The starting design is a nanobody directed at a bacterial DUF1902 domain-containing protein.

Target sequence: MAYTVQATWDEEAKVWVAESEDVPGLATEAESPEALLNKLRVLVPELLELNGCLPSNEKSVEVVIRYQREERATVPLAA

Starting nanobody: EVKLVESGGGLVQPGGSLRLSCAASGFTGRILLYAWYRQTPGKQRDLVADILSNGETYYGDSVKGRFTISRDNTKNTVYLQMNSLKPEDTAVYYCTAEYVQGRLSPSVAESWGQGTQVTVSS

Predicted structure:
């Protein structure tokens, strides 16, 4: 069973802001993908448990993190 | 609601050490993450270090090797040992905690302390 987390880069705050439709109540941020994954390892089980969404007879869950970052650049053209 | 009270700040010479403490109260569940942030006037807050309920830690690049975060779950307290302090470490240091609360709609919540001043000057 896989839980999708959307991580959007906030350029002003310089963090990845994470939320999920699969993990109720998830709202957090982290400075890097590694830091975010470490947070999710403790947050996701707690949220699923407290929301009554733990899968039956499972020893683990898979979390898929999708990262979105938009960069805009102006590329000069020859005169 | 988690209430966080920092202590241990003060004035220290370059190369010196300080130990910050942050005591958490007002919550009967599990604090999933403690963090220390710092802020100088006119600048954004910086993550200094965090420690998760599973014991994993993270340090910002500017403090790695000099600062150590630890937690004592029996006292609901997190510590920041700051060694080899530099003038650029001067800031207000804030303790934060992340946890899940709410009976009907459990969700992540975050609490912040009022901050403690650390000043490193010759």
């Amino acid at each position: 069973m896989a839980y999708t987390v959307q991580a959007t880069w906030d350029e002003e705050a310089k963090v990845w802001v994470a939320e999920s439709e699969d993990v109720p109540g998830l709202a957090t941020e982290a400075e890097s993908p590694e830091a975010l994954l470490n947070k999710l390892r403790v947050l996701v089980p707690e949220l699923l448990e407290l929301n009554g969404c733990l899968p039956s007879n499972e020893k683990s869950v898979e979390v898929v993190i999708r990262y979105q970052r938009e960069e805009r650049a102006t590329v000069p053209l020859a005169a | 609601e988690v209430k966080l009270v920092e202590s241990g700040g003060g004035l220290v010479q370059p190369g010196g050490s300080l130990r910050l403490s942050c005591a958490a109260s007002g919550f009967t569940g599990r604090i999933l993450l403690y963090a220390w942030y710092r802020q100088t006037p006119g600048k954004q807050r910086d993550l200094v270090a965090d420690i998760l309920s599973n014991g994993e830690t993270y340090y910002g690049d500017s403090v790695k090797g000099r600062f150590t975060i630890s937690r004592d779950n029996t006292k609901n307290t997190v510590y920041l040992q700051m060694n080899s302090l530099k003038p650029e470490d001067t800031a207000v240091y804030y303790c934060t905690a992340e946890y899940v609360q709410g009976r009907l709609s459990p969700s992540v919540a975050e609490s912040w302390g009022q901050g403690t001043q650390v000043t490193v000057s010759s």

Residues are numbered sequentially along each chain, not by an antibody scheme. Every structure and outcome here reflects how a computational model sees the interface, and none comes from an experiment.

The nanobody lies across a helical stretch of the target. In CDR1, L32 and L33 together cover target K39, V42, L43 and E46, while R30 forms a salt bridge with that glutamate. In CDR2, L52 rests on target N38, K39 and V42. CDR3 pairs E98 with target K39, sets V100 and P106 against the helix around target L50, and joins the backbone of V108 to that of target G25. Framework residues Q44 and L47 reach target E12 and E31, respectively.

Each variant is made from the best design so far, the incumbent, and is compared with it.

## Variant 1

What follows from Y to M at position 34 in CDR1, with S to R at position 107 in CDR3?

Prediction: The modelled interaction gets weaker. Neither residue at 34 holds a steady target contact, and arginine at 107 meets target G25 as serine does. Binder L52 loses target K39, but the contacts do not reveal which mutation is responsible.

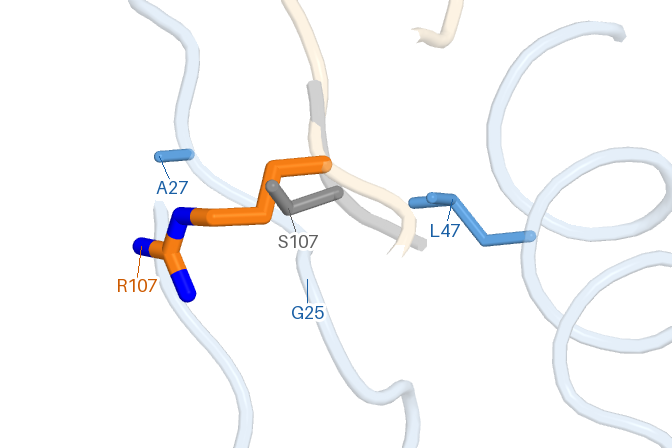
S to R at position 107, with the old side chain gray, the new one orange, and target G25, A27 and L47 blue. Each close-up shows one of several predicted models, with close polar atoms joined by dashes; the text counts only contacts that most of the models share.

## Variant 2

How does the nanobody respond to L to F at position 32 in CDR1 and Y to F at position 58 in CDR2?

Prediction: Predicted affinity is lower. F32 keeps target V42 and L43 but gives up E46. Lacking a hydroxyl, F58 cannot make tyrosine's hydrogen bond to target E31. Binder Q44 also loses its bond to the backbone of target E12.

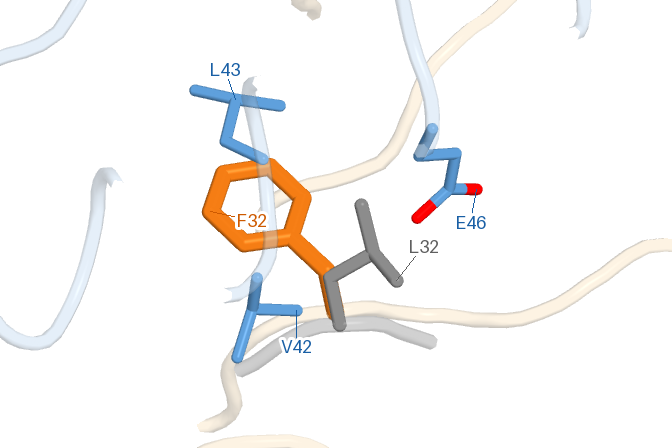
L to F at position 32, beside target V42, L43 and E46.

## Variant 3

What if CDR2 takes L to T at position 52 and S to N at position 53?

Prediction: Predicted binding is greatly reduced, and the nanobody cannot be placed reliably. In the incumbent, L52 covers target N38, K39 and V42, while S53 grazes V42. Shorter threonine may cover less of that surface, but there are no dependable new contacts to check.

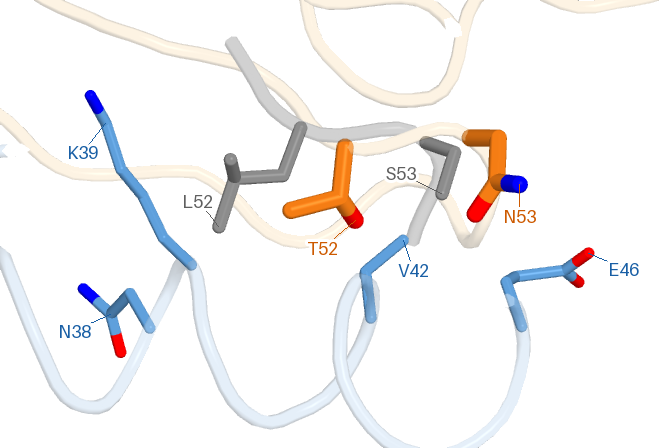
L to T at position 52 and S to N at position 53, near target N38, K39 and V42.

## Variant 4

What about S to W at position 53 and E to T at position 56, both in CDR2?

Prediction: The modelled interaction gets far weaker, with no trustworthy arrangement of the complex. S53 only brushes target V42, and E56 target N38 and R41, so the old contacts explain little. Tryptophan's bulk or the lost charge could be responsible.

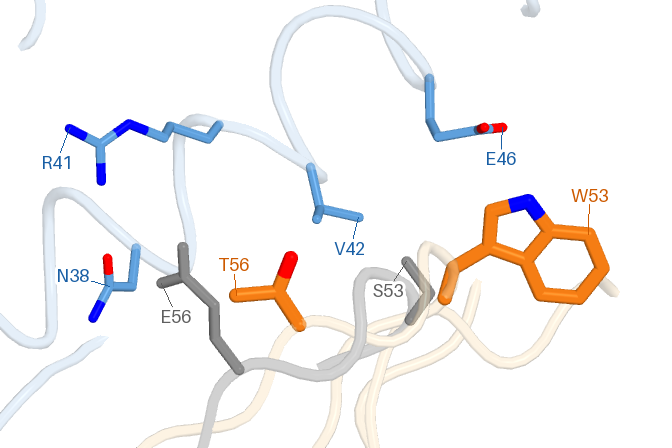
S to W at position 53 and E to T at position 56, near target N38, R41 and V42.

## Variant 5

Where do L to Y at position 32 and P to R at position 106, in CDR3, lead?

Prediction: Predicted affinity is much lower. Y32 retains target L43 but loses V42 and E46. R106 abandons proline's packing on target L50 and N51 and the backbone hydrogen bond to N51, and merely skims target G25. Binder Q44 and V100 lose contacts too, suggesting a broader shift.

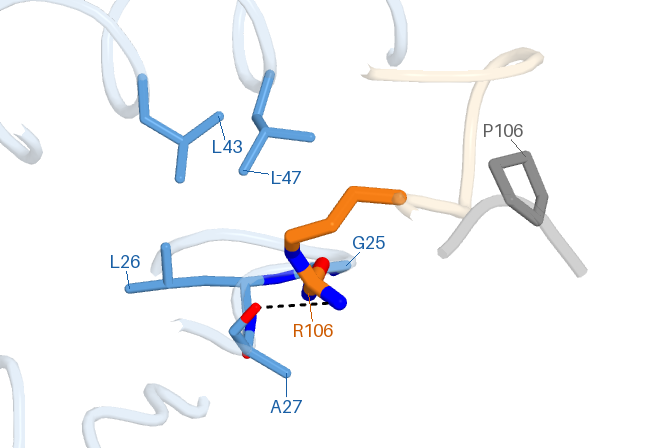
P to R at position 106, with the old binder laid onto the new pose, near target G25, L26 and A27.

## Variant 6

What happens with R to L at position 30 in CDR1 and S to G at position 105 in CDR3?

Prediction: The pair is predicted to weaken binding sharply, leaving the nanobody's placement uncertain. Leucine cannot reproduce arginine's salt bridge with target E46. S105 hardly reaches target N51, though glycine could loosen the loop, so either mutation may matter.

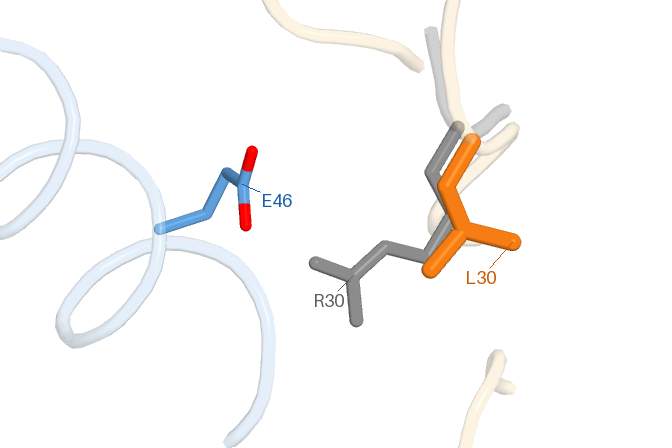
R to L at position 30, beside target E46.

## Variant 7

How does CDR3 fare with P to N at position 106 and V to N at position 108?

Prediction: Predicted binding is severely reduced, and no reliable complex emerges. P106 ordinarily lies against target L50 and N51, and V108 against target A27 and L47. Polar amides probably suit this largely nonpolar surface poorly, and may unsettle the backbone hydrogen bonds both positions make.

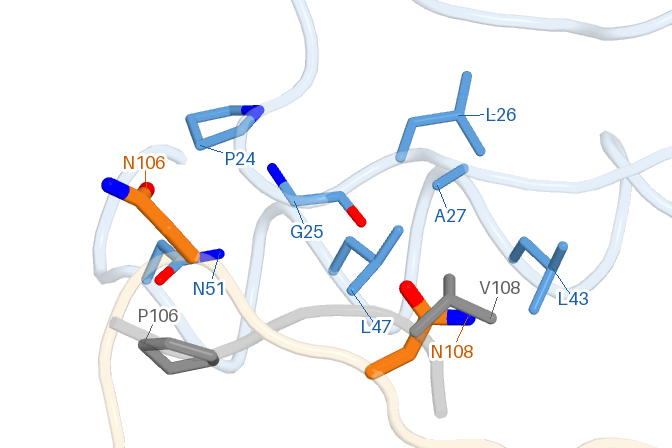
P to N at position 106 and V to N at position 108, near target G25, A27, L47 and N51.

## Variant 8

What does L to M at position 32 do on its own?

Prediction: Predicted affinity is higher, and this variant becomes the incumbent. Methionine touches the same target V42, L43 and E46 as leucine, while binder V108 gains target L43. A flexible, unbranched side chain plausibly fits the helix more closely and lets CDR3 settle beside it.

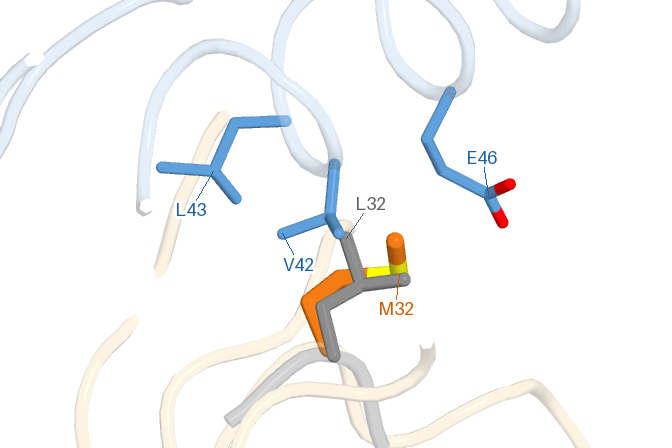
L to M at position 32, beside target V42, L43 and E46.

## Variant 9

What comes of M to I at position 32 with V to Y at position 100 in CDR3?

Prediction: The modelled interaction gets much weaker. Y100 keeps valine's partners and adds target L43 and a hydrogen bond to target E46. However, I32 loses target V42 and E46, and binder V108 loses target L43. Gains at one position can evidently accompany losses nearby, perhaps through crowding or isoleucine's branching.

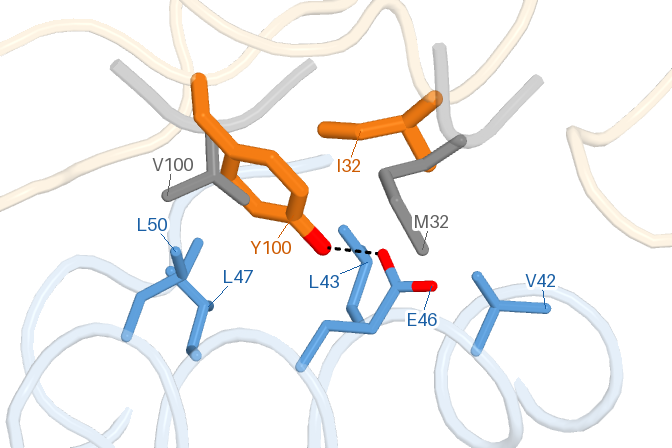
M to I at position 32 and V to Y at position 100, near target V42, L43, E46 and L50.

## Variant 10

What should we expect from M to L at position 32 with S to Y at position 107?

Prediction: Predicted affinity is far lower. Leucine here misses target V42, which methionine reaches. Y107 trades serine's packing on target G25 for glancing contact with target G25 and L47, and binder P106 loses its backbone bond to target N51. The large ring may displace the loop, compounding the loss of methionine.

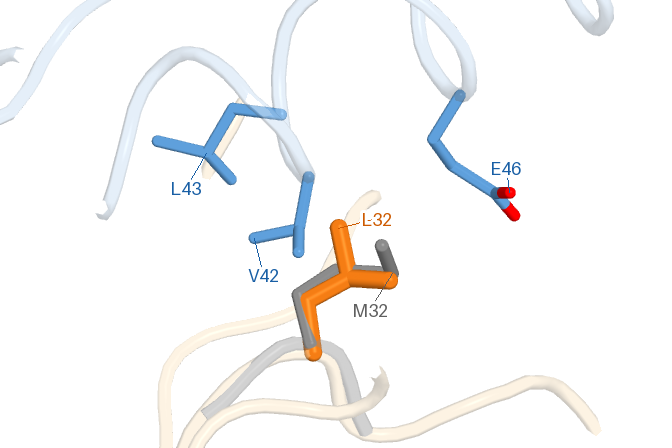
M to L at position 32, beside target V42, L43 and E46.

## Variant 11

What is the effect of P to S at position 106 alone?

Prediction: This mutation is predicted to weaken binding. Serine preserves the backbone hydrogen bond to target N51 but loses proline's packing against target L50 and N51. The position seems to need enough side-chain surface to cover the end of the helix.

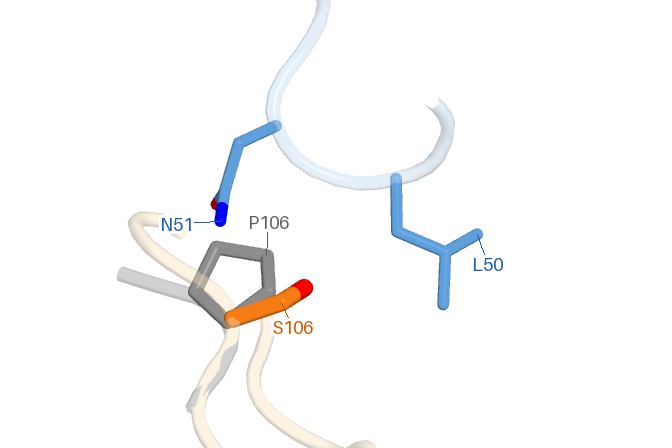
P to S at position 106, beside target L50 and N51.

## Variant 12

How do L to I at position 33 in CDR1 and S to I at position 53 in CDR2 play out?

Prediction: Predicted binding is improved, and both mutations join M32 in the incumbent. Where leucine meets only target K39, I33 also reaches V42 and L43. I53 turns serine's faint touch on target V42 into packing. Both plausibly bury more of the nonpolar helix face, though their shares cannot be separated.

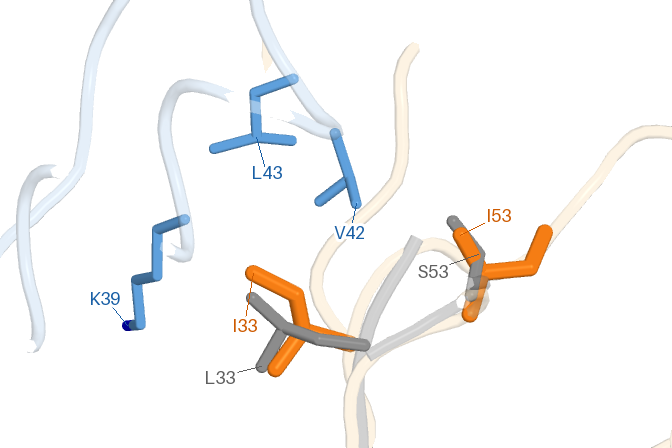
L to I at position 33 and S to I at position 53, near target K39, V42 and L43.

## Variant 13

What if CDR3 carries P to Y at position 106 and S to R at position 107?

Prediction: Predicted binding is essentially unchanged, so the incumbent stays. Tyrosine reproduces proline's packing on target L50 and N51 and the backbone bond to N51, while arginine keeps target G25. An aromatic ring appears able to stand in for proline.

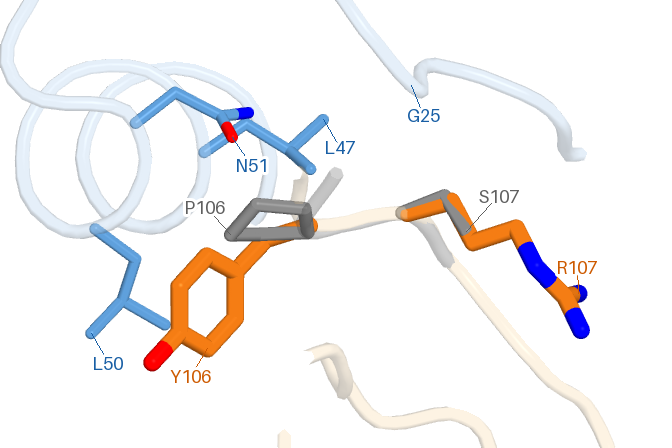
P to Y at position 106 and S to R at position 107, near target G25, L50 and N51.

## Variant 14

What results from M to L at position 32 with Y to R at position 99 in CDR3?

Prediction: The modelled interaction gets far weaker, and its geometry is uncertain. The variant gives up methionine's fit against target V42, L43 and E46. Y99 has no steady target contact, so any cost there is presumably indirect, perhaps through the shape of CDR3.

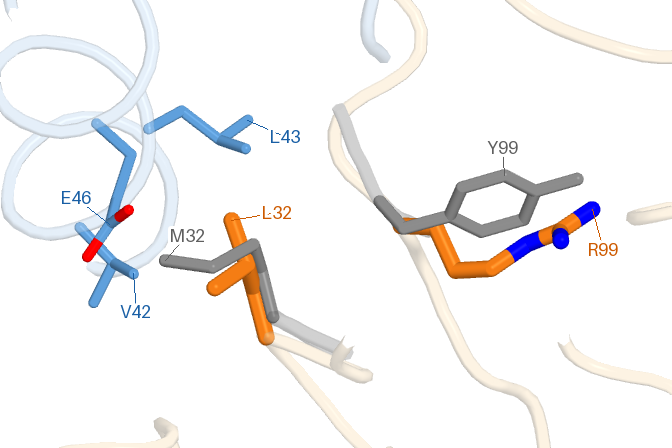
M to L at position 32 and Y to R at position 99, with target V42, L43 and E46.

## Variant 15

And S to R at position 107 by itself?

Prediction: Predicted affinity is about the same, and serine stays. Arginine still lies against target G25, although binder P106 loses its backbone bond to target N51. This tolerance casts suspicion on position 34 in variant 1, but the background differs.

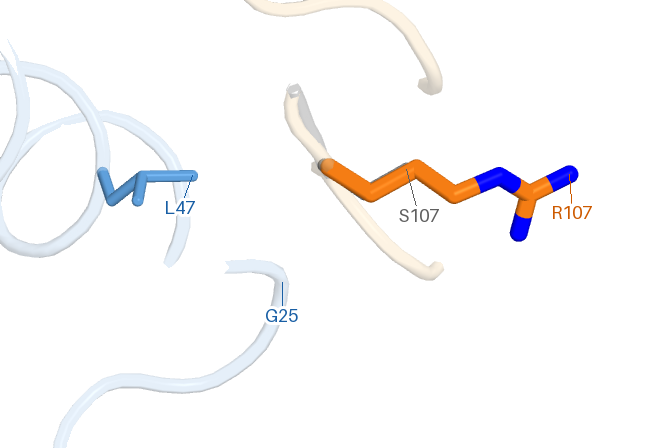
S to R at position 107, beside target G25 and L47.

## Variant 16

Where do Y to L at position 58 and S to R at position 105 leave the design?

Prediction: The modelled interaction holds roughly level, and neither mutation is kept. L58 loses the hydrogen bond to target E31 and just grazes A35. R105, like serine, scarcely meets target N51. A new salt bridge from binder R30 to target E49 may offset the loss.

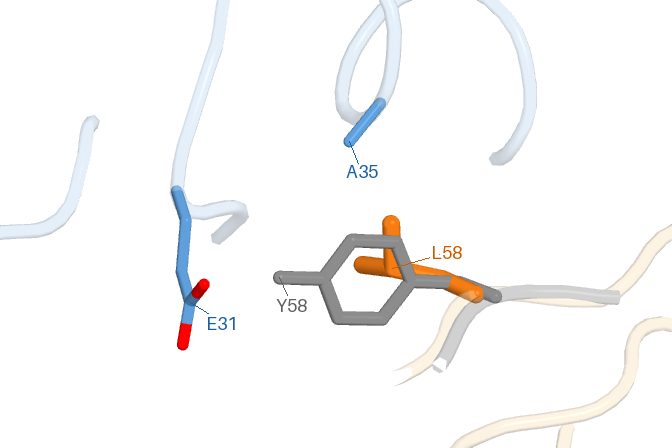
Y to L at position 58, beside target E31 and A35.

## Variant 17

What happens when CDR3 takes E to T at position 98 and S to E at position 107?

Prediction: Predicted binding is greatly reduced, with no dependable placement. E98 hydrogen bonds to target T28 and forms a salt bridge with target K39, which neutral threonine cannot match. Glutamate at 107 also brings a negative charge to the site beside target G25 and may share the blame.

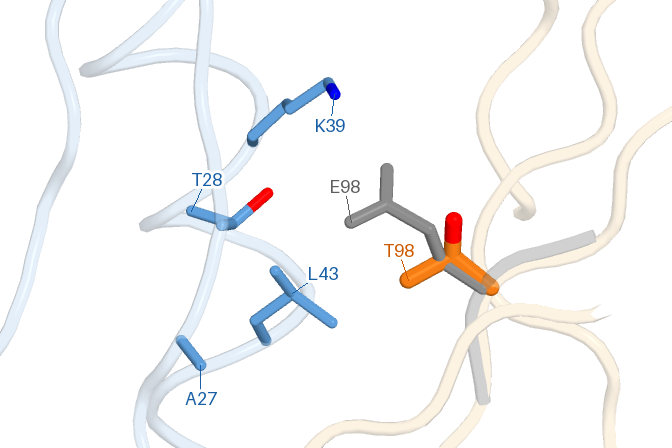
E to T at position 98, with the variant laid onto the earlier design's pose, near target T28 and K39.

## Variant 18

How about E to L at position 98 with P to W at position 106?

Prediction: Predicted affinity is lower. L98 exchanges the polar links to target T28 and K39 for packing on target L43, which binder I33 loses. W106 keeps proline's contacts and adds a hydrogen bond to the backbone of target L50. Binder D50 now pairs with target K39, and Y58 leans on target E31, but these gains apparently fall short of the losses.

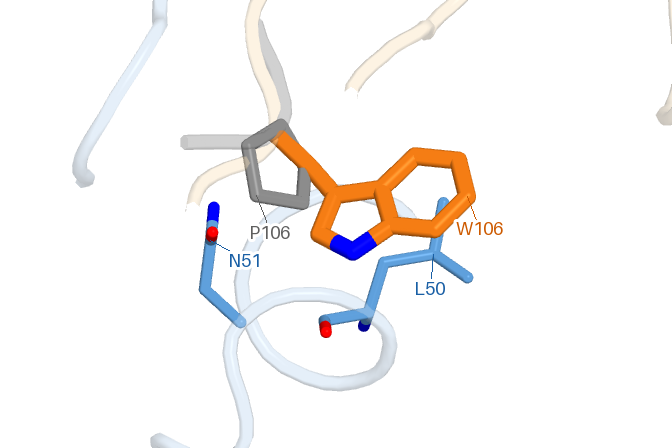
P to W at position 106, beside target L50 and N51.

## Variant 19

What do L to N at position 52 and P to Y at position 106 do together?

Prediction: The pair is predicted to strengthen binding, and both are carried forward. N52 keeps target V42 and replaces leucine's packing on target N38 with a hydrogen bond to its backbone. Y106 preserves proline's contacts.

Binder N54 loses target V42, but E56 gains a salt bridge to target R41, T57 a backbone hydrogen bond to target N38, and Y58 packing on target E31. This suggests that CDR2 seats itself better, though neither mutation is tested alone.

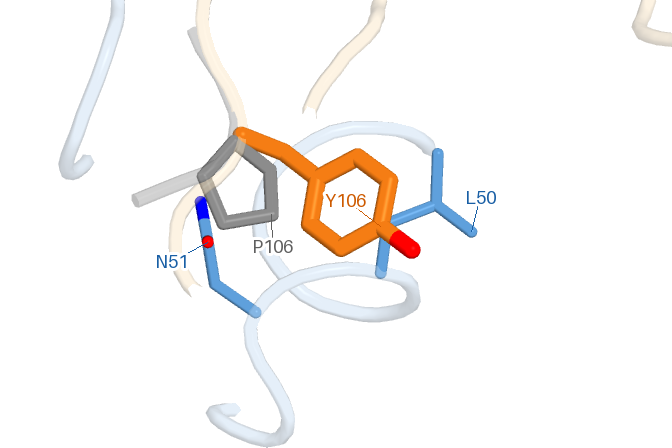
P to Y at position 106, beside target L50 and N51.

## The resulting design

Variant 19 is the best overall, with far higher predicted affinity than the start. It carries L to M at position 32, L to I at position 33, L to N at position 52, S to I at position 53 and P to Y at position 106.

Final nanobody: EVKLVESGGGLVQPGGSLRLSCAASGFTGRIMIYAWYRQTPGKQRDLVADININGETYYGDSVKGRFTISRDNTKNTVYLQMNSLKPEDTAVYYCTAEYVQGRLSYSVAESWGQGTQVTVSS

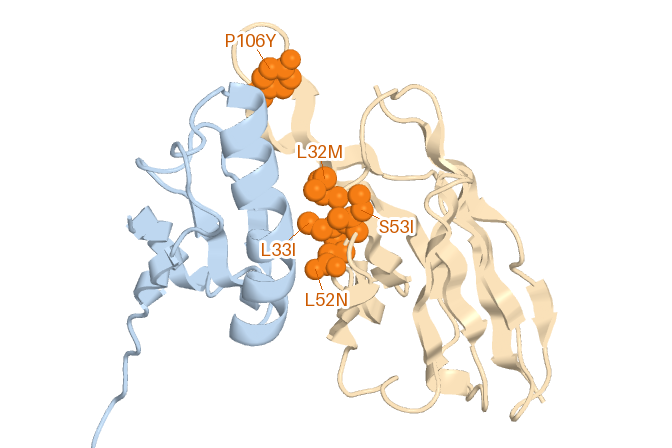
The whole final complex, with the target pale blue, the binder pale orange, and side chains that differ from the start as orange spheres.

## What does this target want from a binder?

The predictions favor well-fitted nonpolar cover over target V42, L43, L47 and L50. On the binder, that means methionine at 32, isoleucines at 33 and 53, valines at 100 and 108, and proline or tyrosine at 106.

Around this patch, they favor matched polar partners: binder R30 with target E46, E98 with target K39 and T28, and E56 with target R41. Hydrogen bonds involving the backbone tie binder 52 and 57 to target N38, 106 to target N51, and 108 to target G25. Binder positions 58 and 105 appear more forgiving, and 107 accepts serine or arginine.

The clearest choices to avoid are serine at 106 and leucine in place of methionine at 32. With less certainty, because the evidence comes from paired mutations, the predictions also disfavor aromatics or isoleucine at 32, large rings at 53, 100 or 107, asparagines at 106 and 108, and giving up R30, E98 or Y99.